# Fitting a minibinder to a DUF1254 domain-containing protein

How can a small helical protein grip a surface that is both greasy and charged? This site, on a DUF1254 domain-containing protein from an Alphaproteobacteria bacterium, combines strands bearing aromatic and aliphatic side chains with loops rich in arginine. Every structure and outcome here is computed rather than measured, with effects judged by how a model rates the predicted interface.

Target sequence: MKDRDPTRQRRCKRLYACLLIVLGCLPASAKSRSGVGDRPVVLGVYKDWSAYSRGDGDRRVCYALSAPKAKEPAGIRRDPAYFLVNDWPGRQSKAEAEVVPGYTYKEGSTVTVQIGTDKFIFFTKNEGRAGGAWVLNPADQEHLLRALRSGITAVVTGTSKRGTNTKDVYGLSGVGEAMNRIHDACGM

Starting minibinder: MSLLERYLDEESEEFIEEFEENLEELREEYEDDPELFEAAKQALMFDFRVRGIEGASDDAVEAMRLYIFLEDGSDSEEEYEKYLDEI

Structure prediction before any mutation:
């Protein structure tokens, strides 16, 4: 059921319940019917990056997320793109770098992340139509994280299923603070 | 039969309703803080399109993508198909 003004309807139709609610923060359901977990919680906004926590228990993730400042080619419609750093405490996986390109990657293609003079290679994997990319060589992870903290921009290049080469520029202002925040939140 | 009707079943409607309910709650929670609202909305959009779709059917996820596309003022299924193929 859609409600053009749910806030007003909730107050009017639920006034008695709202007045009884010391419960104004009804707990989010731990079980989702559509496979969506708990709503993400904003931990902080740090210039180009924001930090979040989602879920609880073994499926909890704390993540830093940024959207590109510039995308090439211009004027092409695509889904939103993101750069992430994820802490997965239940997997004991700290600071997992992830790129979401907003398109389906060409099978077998790789992604390049350039930070200053440093270049990092990510492998690609598609889940349905959604592409994702992660550090190809785990031995590069520490160097990548240092580059993220000290760099100014990350230039991410990839190749779509259609063969379009993309170049997305991410600002790195605040990424160090966002990473620190997610590590504190997820106890990592 | 419209493209949305092909994906719109009870599960897909519940998924879209869940998104709308969460978005409205964010508007209330961050009524006086546009920066935090936009950050929260960004994560909600990422969740419903990318991260939080584990266990959702392919049809529900596609319905959500189409729903968001149409809410941007596009009414054309042909435009949606062009949108998917442009990149």
């Amino acid at each position: 059921m859609k409600d053009r003004d749910p806030t007003r309807q909730r107050r009017c139709k639920r006034l008695y319940a709202c007045l009884l609610i010391v419960l104004g923060c009804l707990p989010a359901s731990a079980k989702s019917r559509s496979g969506v977990g708990d709503r993400p919680v904003v931990l902080g906004v740090y210039k180009d990056w924001s930090a979040y926590s989602r879920g609880d228990g073994d499926r909890r993730v704390c993540y830093a997320l940024s959207a590109p400042k510039a995308k090439e080619p211009a004027g092409i419609r695509r889904d939103p793109a993101y750069f992430l750093v994820n802490d997965w405490p239940g997997r004991q996986s700290k600071a997992e770098a992830e790129v979401v390109p907003g398109y389906t990657y060409k099978e077998g293609s790789t992604v390049t992340v350039q930070i200053g003079t440093d270049k990092f290679i990510f492998f690609t994997k598609n889940e349905g139509r959604a592409g994702g990319a992660w550090v190809l060589n785990p031995a590069d992870q520490e160097h990548l994280l240092r580059a993220l903290r000290s760099g100014i921009t990350a230039v991410v290049t990839g190749t779509s299923k259609r063969g379009t080469n993309t170049k997305d520029v991410y600002g790195l202002s605040g990424v160090g603070e966002a990473m620190n925040r997610i590590h504190d939140a997820c106890g990592m | 039969m419209s493209l949305l009707e092909r994906y719109l079943d009870e599960e897909s409607e519940e998924f879209i309703e869940e998104f709308e309910e969460n978005l409205e709650e964010l508007r209330e929670e961050y009524e006086d803080d546009p920066e935090l609202f936009e950050a929260a909305k960004q994560a909600l959009m990422f969740d419903f399109r990318v991260r939080g779709i584990e266990g959702a059917s392919d049809d529900a996820v596609e319905a959500m993508r189409l729903y968001i596309f149409l809410e941007d003022g596009s009414d054309s299924e042909e435009e949606y198909e062009k949108y998917l193929d442009e990149i």

Each design adds substitutions to the working design, the best so far, and is compared with it. All substitutions are in the binder.

## Leu44Ile/Phe46Ile

In helix 3, Leu44 touches target Arg39, while Phe46 nestles among target Tyr63, Leu65, Tyr82 and Leu84. If both become isoleucine, does predicted binding go down?

Yes, it drops sharply. Ile44 adds target Pro40, but Ile46 reaches only Leu65 and Tyr82, and binder Gln42 loses its hydrogen bond to target Tyr52. A short, branched side chain probably fills the ring's space poorly, though either substitution could contribute.

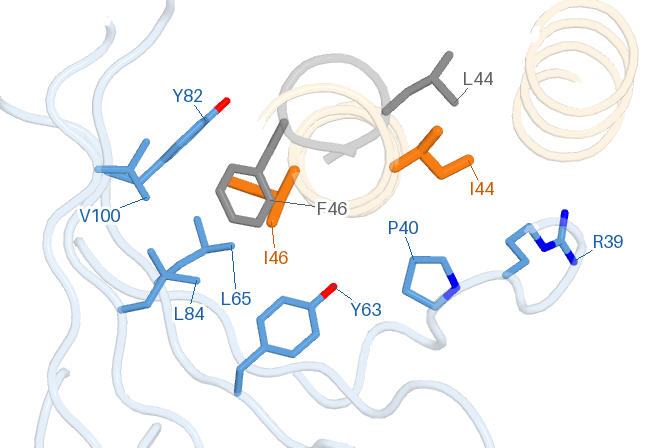
Leu44Ile/Phe46Ile near target Arg39, Tyr63, Leu65, Tyr82 and Leu84, with old side chains gray, new ones orange and target residues blue. Dashes in these pictures mark polar contacts in a single prediction; the text goes by what most predictions agree on, which may be fewer bonds.

## Glu24Ala/Asp47Glu

Glu24 in helix 2 has no stable contact, while Asp47 in helix 3 touches target Pro40 and forms a salt bridge with target Arg54. Is the binder predicted to be worse after Glu24Ala/Asp47Glu?

No, it fares about the same and is set aside. Glu47 keeps both partners and adds a hydrogen bond to target Tyr63. Either acid length seems to serve.

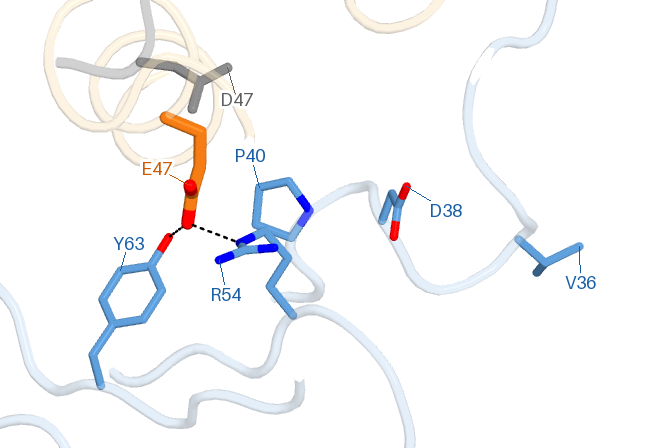
Asp47Glu beside target Pro40, Arg54 and Tyr63.

## Glu20Met/Glu62Ala

Glu20 in helix 2 has no regular partner, and Glu62 in helix 4 pairs with target Arg129. Does Glu20Met/Glu62Ala weaken modelled binding?

No, it is essentially unchanged, and the working design stays. Neither new residue holds a contact, but binder Arg65 and Ile68 now meet target Asp79 and Pro80. The Arg129 salt bridge appears dispensable or readily offset.

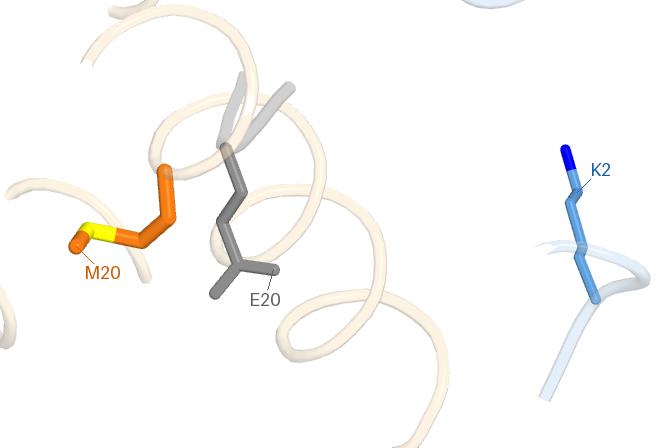
Glu20Met with target Lys2.

## Glu24Asp/Leu84Met

Glu24 lies outside the interface, and Leu84 in helix 5 only grazes target Arg129. With Glu24Asp/Leu84Met, does expected binding fall?

No, it holds steady, and neither substitution is kept. Both new side chains lack lasting contacts, so these positions probably contribute little.

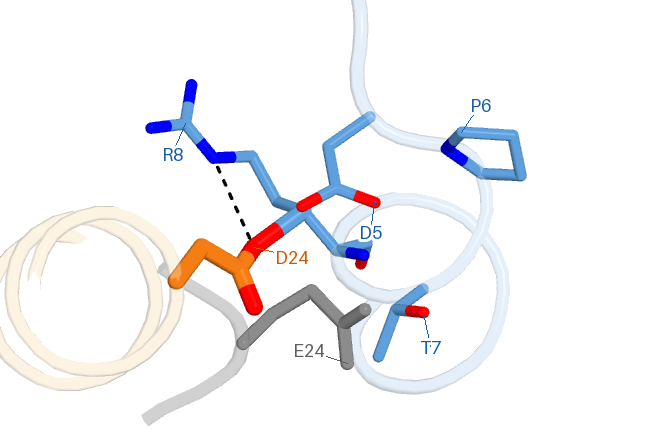
Glu24Asp with target Asp5, Pro6, Thr7 and Arg8.

## Arg51Leu/Arg65Val

Arg51 in helix 3 lies against target Val61 and Trp88, hydrogen-bonds to Asn86 and pairs with Glu98. Arg65 in helix 4 brushes target Asp79, Arg129 and Ala130. Does Arg51Leu/Arg65Val give a worse predicted binder than the working design?

Yes, far worse. Val65 touches Asp79, but Leu51 holds nothing and the binder shifts. Losing Arg51 is the likelier cause, since leucine has neither its reach nor its charged, hydrogen-bonding tip.

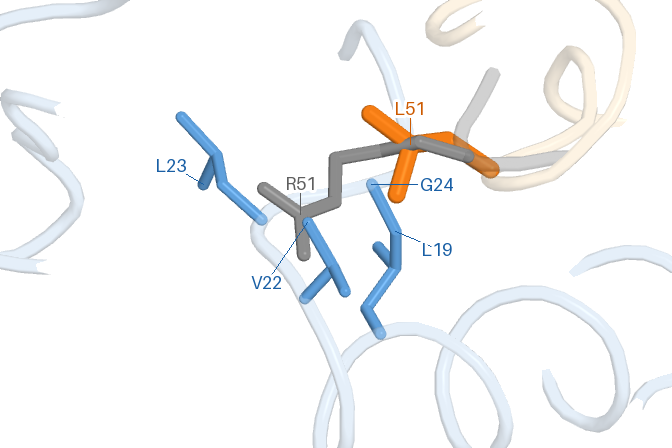
Arg51Leu, with the old binder overlaid on the new pose, near target Leu19, Val22, Leu23 and Gly24.

## Leu26Glu/Asp72Ser

Leu26 in helix 2 rests against target Arg39, while Asp72 in helix 4 has no steady partner. Does Leu26Glu/Asp72Ser make a weaker binder in the model?

No, a stronger one, which becomes the working design. Glu26 still lies along Arg39 and takes over the salt bridge from binder Glu29. Ser72 grazes target Arg77, and binder Asp47 and Phe48 pick up target Arg33. Glutamate plausibly suits Arg39 by offering both a carbon stem and an opposite charge, although its effect cannot be separated from serine's.

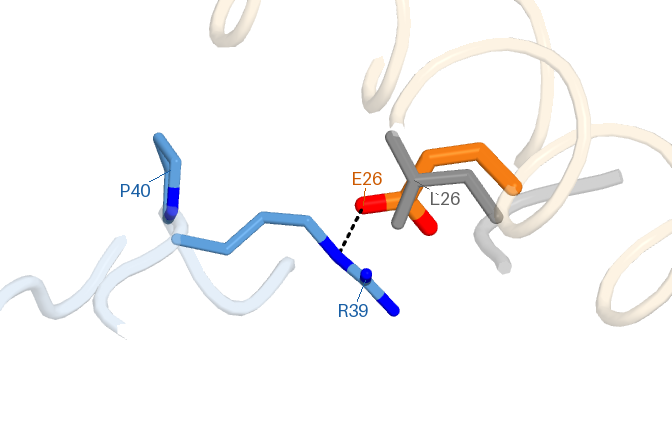
Leu26Glu beside target Arg39 and Pro40.

## Val50Ile/Glu62Tyr

Val50 in helix 3 touches target Val100, and Glu62 pairs with target Arg129. Does introducing Val50Ile/Glu62Tyr lower predicted binding?

Yes, it drops. Both positions keep their neighbours, but the salt bridge goes and binder Phe48 leaves target Arg33. Since alanine was tolerated at position 62 earlier, added bulk at either position is a likelier explanation than lost charge.

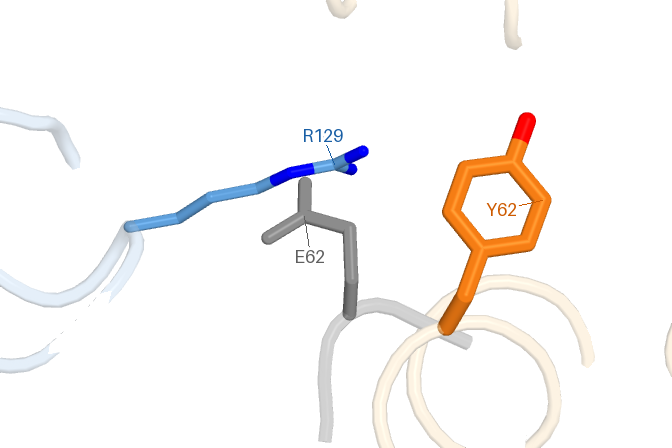
Glu62Tyr beside target Arg129.

## Ala43Met/Phe46Ile

Ala43 in helix 3 sits against target Pro40 and Tyr52, one turn from Phe46 in its hydrophobic cluster. Is the binder expected to be worse after Ala43Met/Phe46Ile?

Yes, much worse. The model finds no reliable placement, so new contacts cannot be read. Methionine may crowd a space sized for alanine while isoleucine underfills the ring's site.

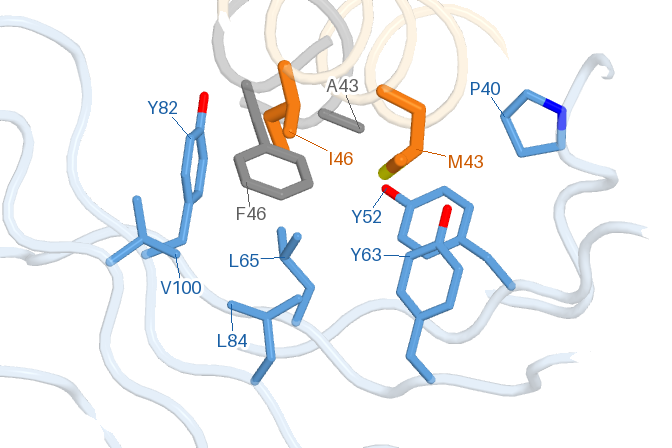
Ala43Met/Phe46Ile with target Pro40, Tyr52, Tyr63, Leu65, Tyr82 and Leu84.

## Phe69Leu/Ile87Lys

Phe69 in helix 4 leans on target Arg77, and the terminal Ile87 tucks against target Arg78, Tyr103, Thr164 and Thr166. Does Phe69Leu/Ile87Lys weaken predicted binding?

Yes, it is weaker. Leu69 only skims target Arg78, Asp79 and Pro80, while Lys87 leaves isoleucine's niche and brushes target Arg162. Reduced packing and a positive charge among arginines could both be responsible.

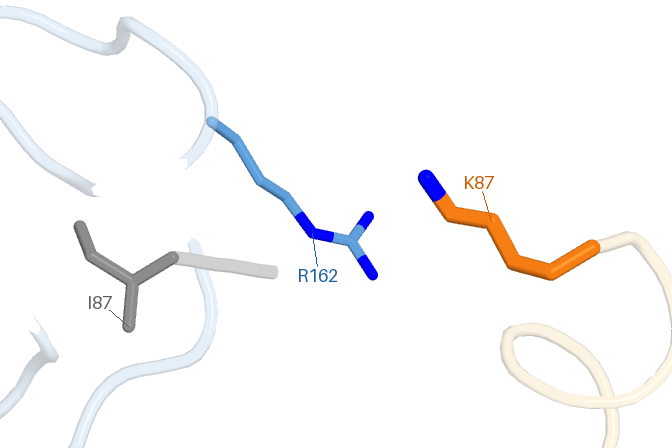
Ile87Lys, with the old binder overlaid on the new pose, near target Arg162.

## Ala43Tyr/Phe46Leu

Ala43 faces target Pro40 and Tyr52, and Phe46 contacts target Tyr63, Leu65, Tyr82 and Leu84. If the ring moves up the helix through Ala43Tyr/Phe46Leu, does computed binding go down?

Yes, steeply, and again no trustworthy arrangement emerges. Tyrosine probably does not fit at position 43, and leucine may be a poor stand-in for a flat ring.

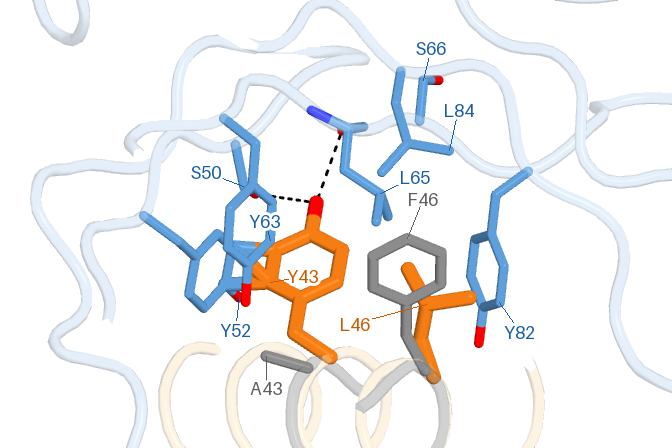
Ala43Tyr/Phe46Leu with target Tyr52, Tyr63, Leu65, Tyr82 and Leu84.

## Phe48Trp/Tyr83Glu

Phe48 in helix 3 contacts target Arg33. Tyr83 in helix 5 lies against target Arg77 and Arg78 and hydrogen-bonds to Asp79. Does Phe48Trp/Tyr83Glu leave a poorer predicted binder than the working design?

Yes, it fares worse. Trp48 scarcely reaches Arg33, and Glu83 keeps only Arg77. Glutamate cannot donate tyrosine's hydrogen bond and may be repelled by Asp79, though tryptophan could share the blame.

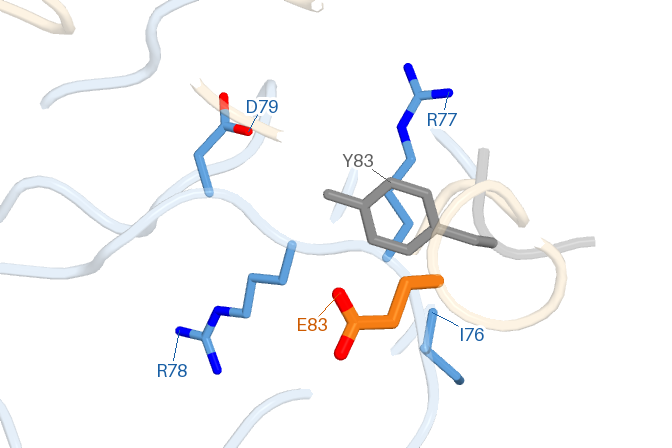
Tyr83Glu beside target Ile76, Arg77, Arg78 and Asp79.

## Leu4Met/Glu86Ala

Leu4 in helix 1 makes no consistent contact, and Glu86 in the tail touches target Ile76. Does Leu4Met/Glu86Ala make a weaker binder in the prediction?

No, a stronger one, and it becomes the working design. Met4 stays off the target, Ala86 lightly touches target Ile76, Arg77 and Arg162, and binder Phe15, Asp47 and Phe48 let go of target Arg33. The contacts do not explain the gain.

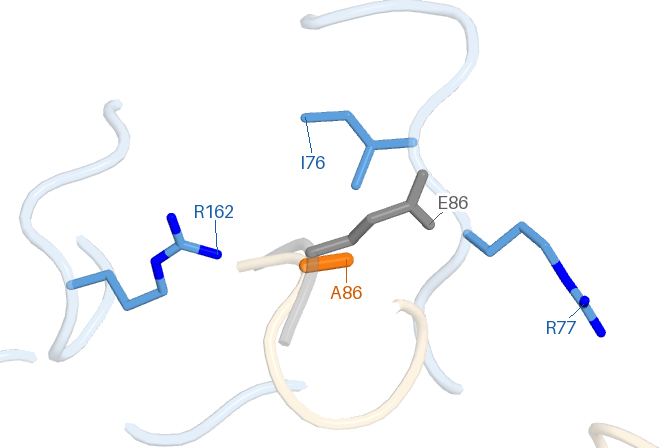
Glu86Ala beside target Ile76, Arg77 and Arg162.

## Phe46His/Ile53Val

Phe46 occupies its hydrophobic cluster, while Ile53, in the loop after helix 3, grazes target Val36 and Arg54. With Phe46His/Ile53Val, does modelled binding fall?

Yes, it drops a long way. His46 loses target Tyr63, Val53 moves to target Glu127 and Ala130, and binder Ala39 and Gln42 lose contacts with target Tyr52. A smaller, more polar ring probably seats the helix less well.

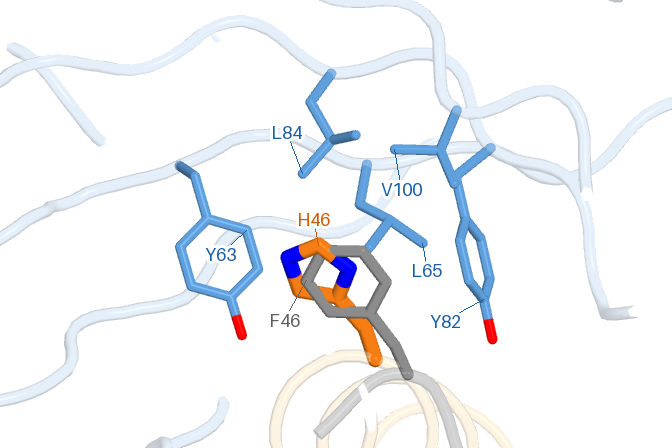
Phe46His among target Tyr63, Leu65, Tyr82, Leu84 and Val100.

## Asp47Ser/Gly52Ala

Asp47 touches target Pro40 and pairs with Arg54, which the binder's loop residue Gly52 also brushes. Is the binder predicted to be worse after Asp47Ser/Gly52Ala?

Yes, it is worse. Ser47 keeps only Pro40, Ala52 has no stable contact, and binder Arg51 loses target Asn86 and Trp88. Because glutamate was tolerated at position 47, the negative charge probably matters, though replacing glycine may also strain the loop.

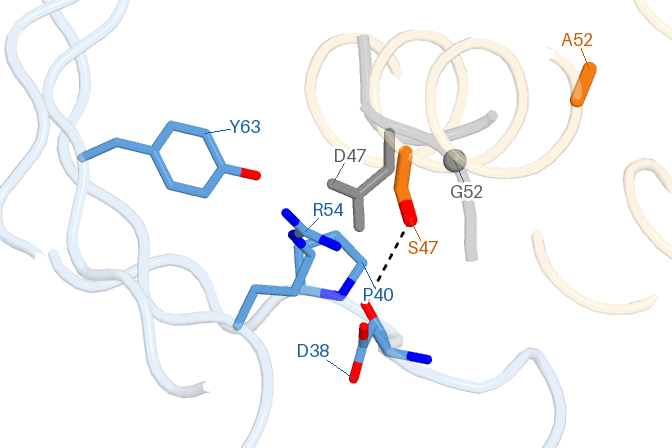
Asp47Ser/Gly52Ala near target Asp38, Pro40, Arg54 and Tyr63.

## Phe46His/Val61Phe

Phe46 sits among target Tyr63, Leu65, Tyr82 and Leu84, while Val61 in the binder's helix 4 has no regular partner. Does Phe46His/Val61Phe weaken expected binding?

Yes, plainly, though less than Phe46His/Ile53Val. His46 retains the whole cluster and Phe61 reaches target Arg129 and Ala130, yet binder Ala39 and Gln42 again lose contacts with target Tyr52. Touching the same neighbours seems insufficient when the ring is polar.

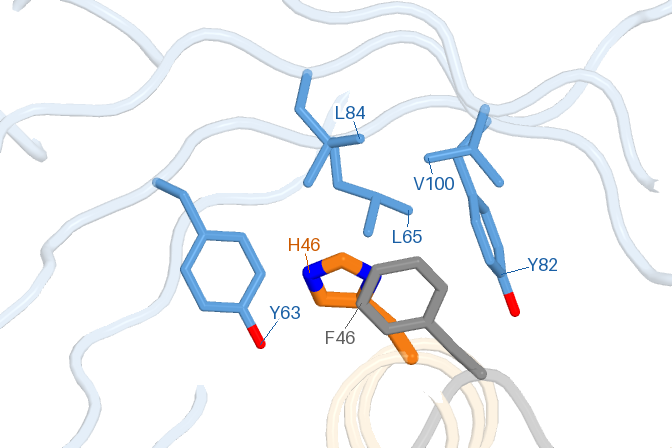
Phe46His with target Tyr63, Leu65, Tyr82, Leu84 and Val100.

## What this target wants from a binder

The best design overall carries Leu4Met/Leu26Glu/Asp72Ser/Glu86Ala. It is predicted to bind better than the starting minibinder, with a confidently modelled interface.

Final sequence: MSLMERYLDEESEEFIEEFEENLEEEREEYEDDPELFEAAKQALMFDFRVRGIEGASDDAVEAMRLYIFLESGSDSEEEYEKYLDAI

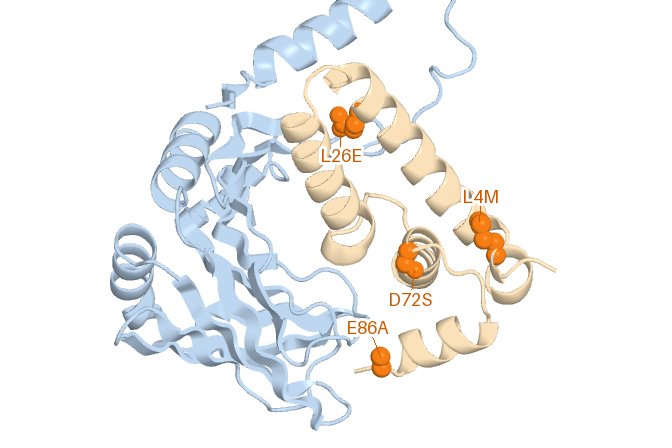
The final complex, with the target pale blue, the binder pale orange and side chains that differ from the start as orange spheres.

The predictions favor an interface carried by helix 3, although paired substitutions make each assignment an inference. Binder position 46 suits phenylalanine, set among target Tyr63, Leu65, Tyr82 and Leu84; every design with isoleucine, leucine or histidine there loses ground. Position 43 suits a small residue against target Pro40 and Tyr52, position 47 an acid for target Arg54, and position 51 an arginine reaching target Asn86, Trp88 and Glu98.

At the edges, the predictions favor glutamate at binder position 26 for target Arg39, and Phe69, Ser72 and Tyr83 along the target's loop around Arg77. A hydrophobic residue at binder position 87 suits the niche by target Tyr103 and Thr164. Contacts with target Arg33 and the salt bridge to Arg129 appear optional.

The changes to avoid, by these predictions, are added bulk at binder position 43 or at 50 and 62 together, loss of charge at 47 or 51, and charged replacements for Tyr83 or Ile87.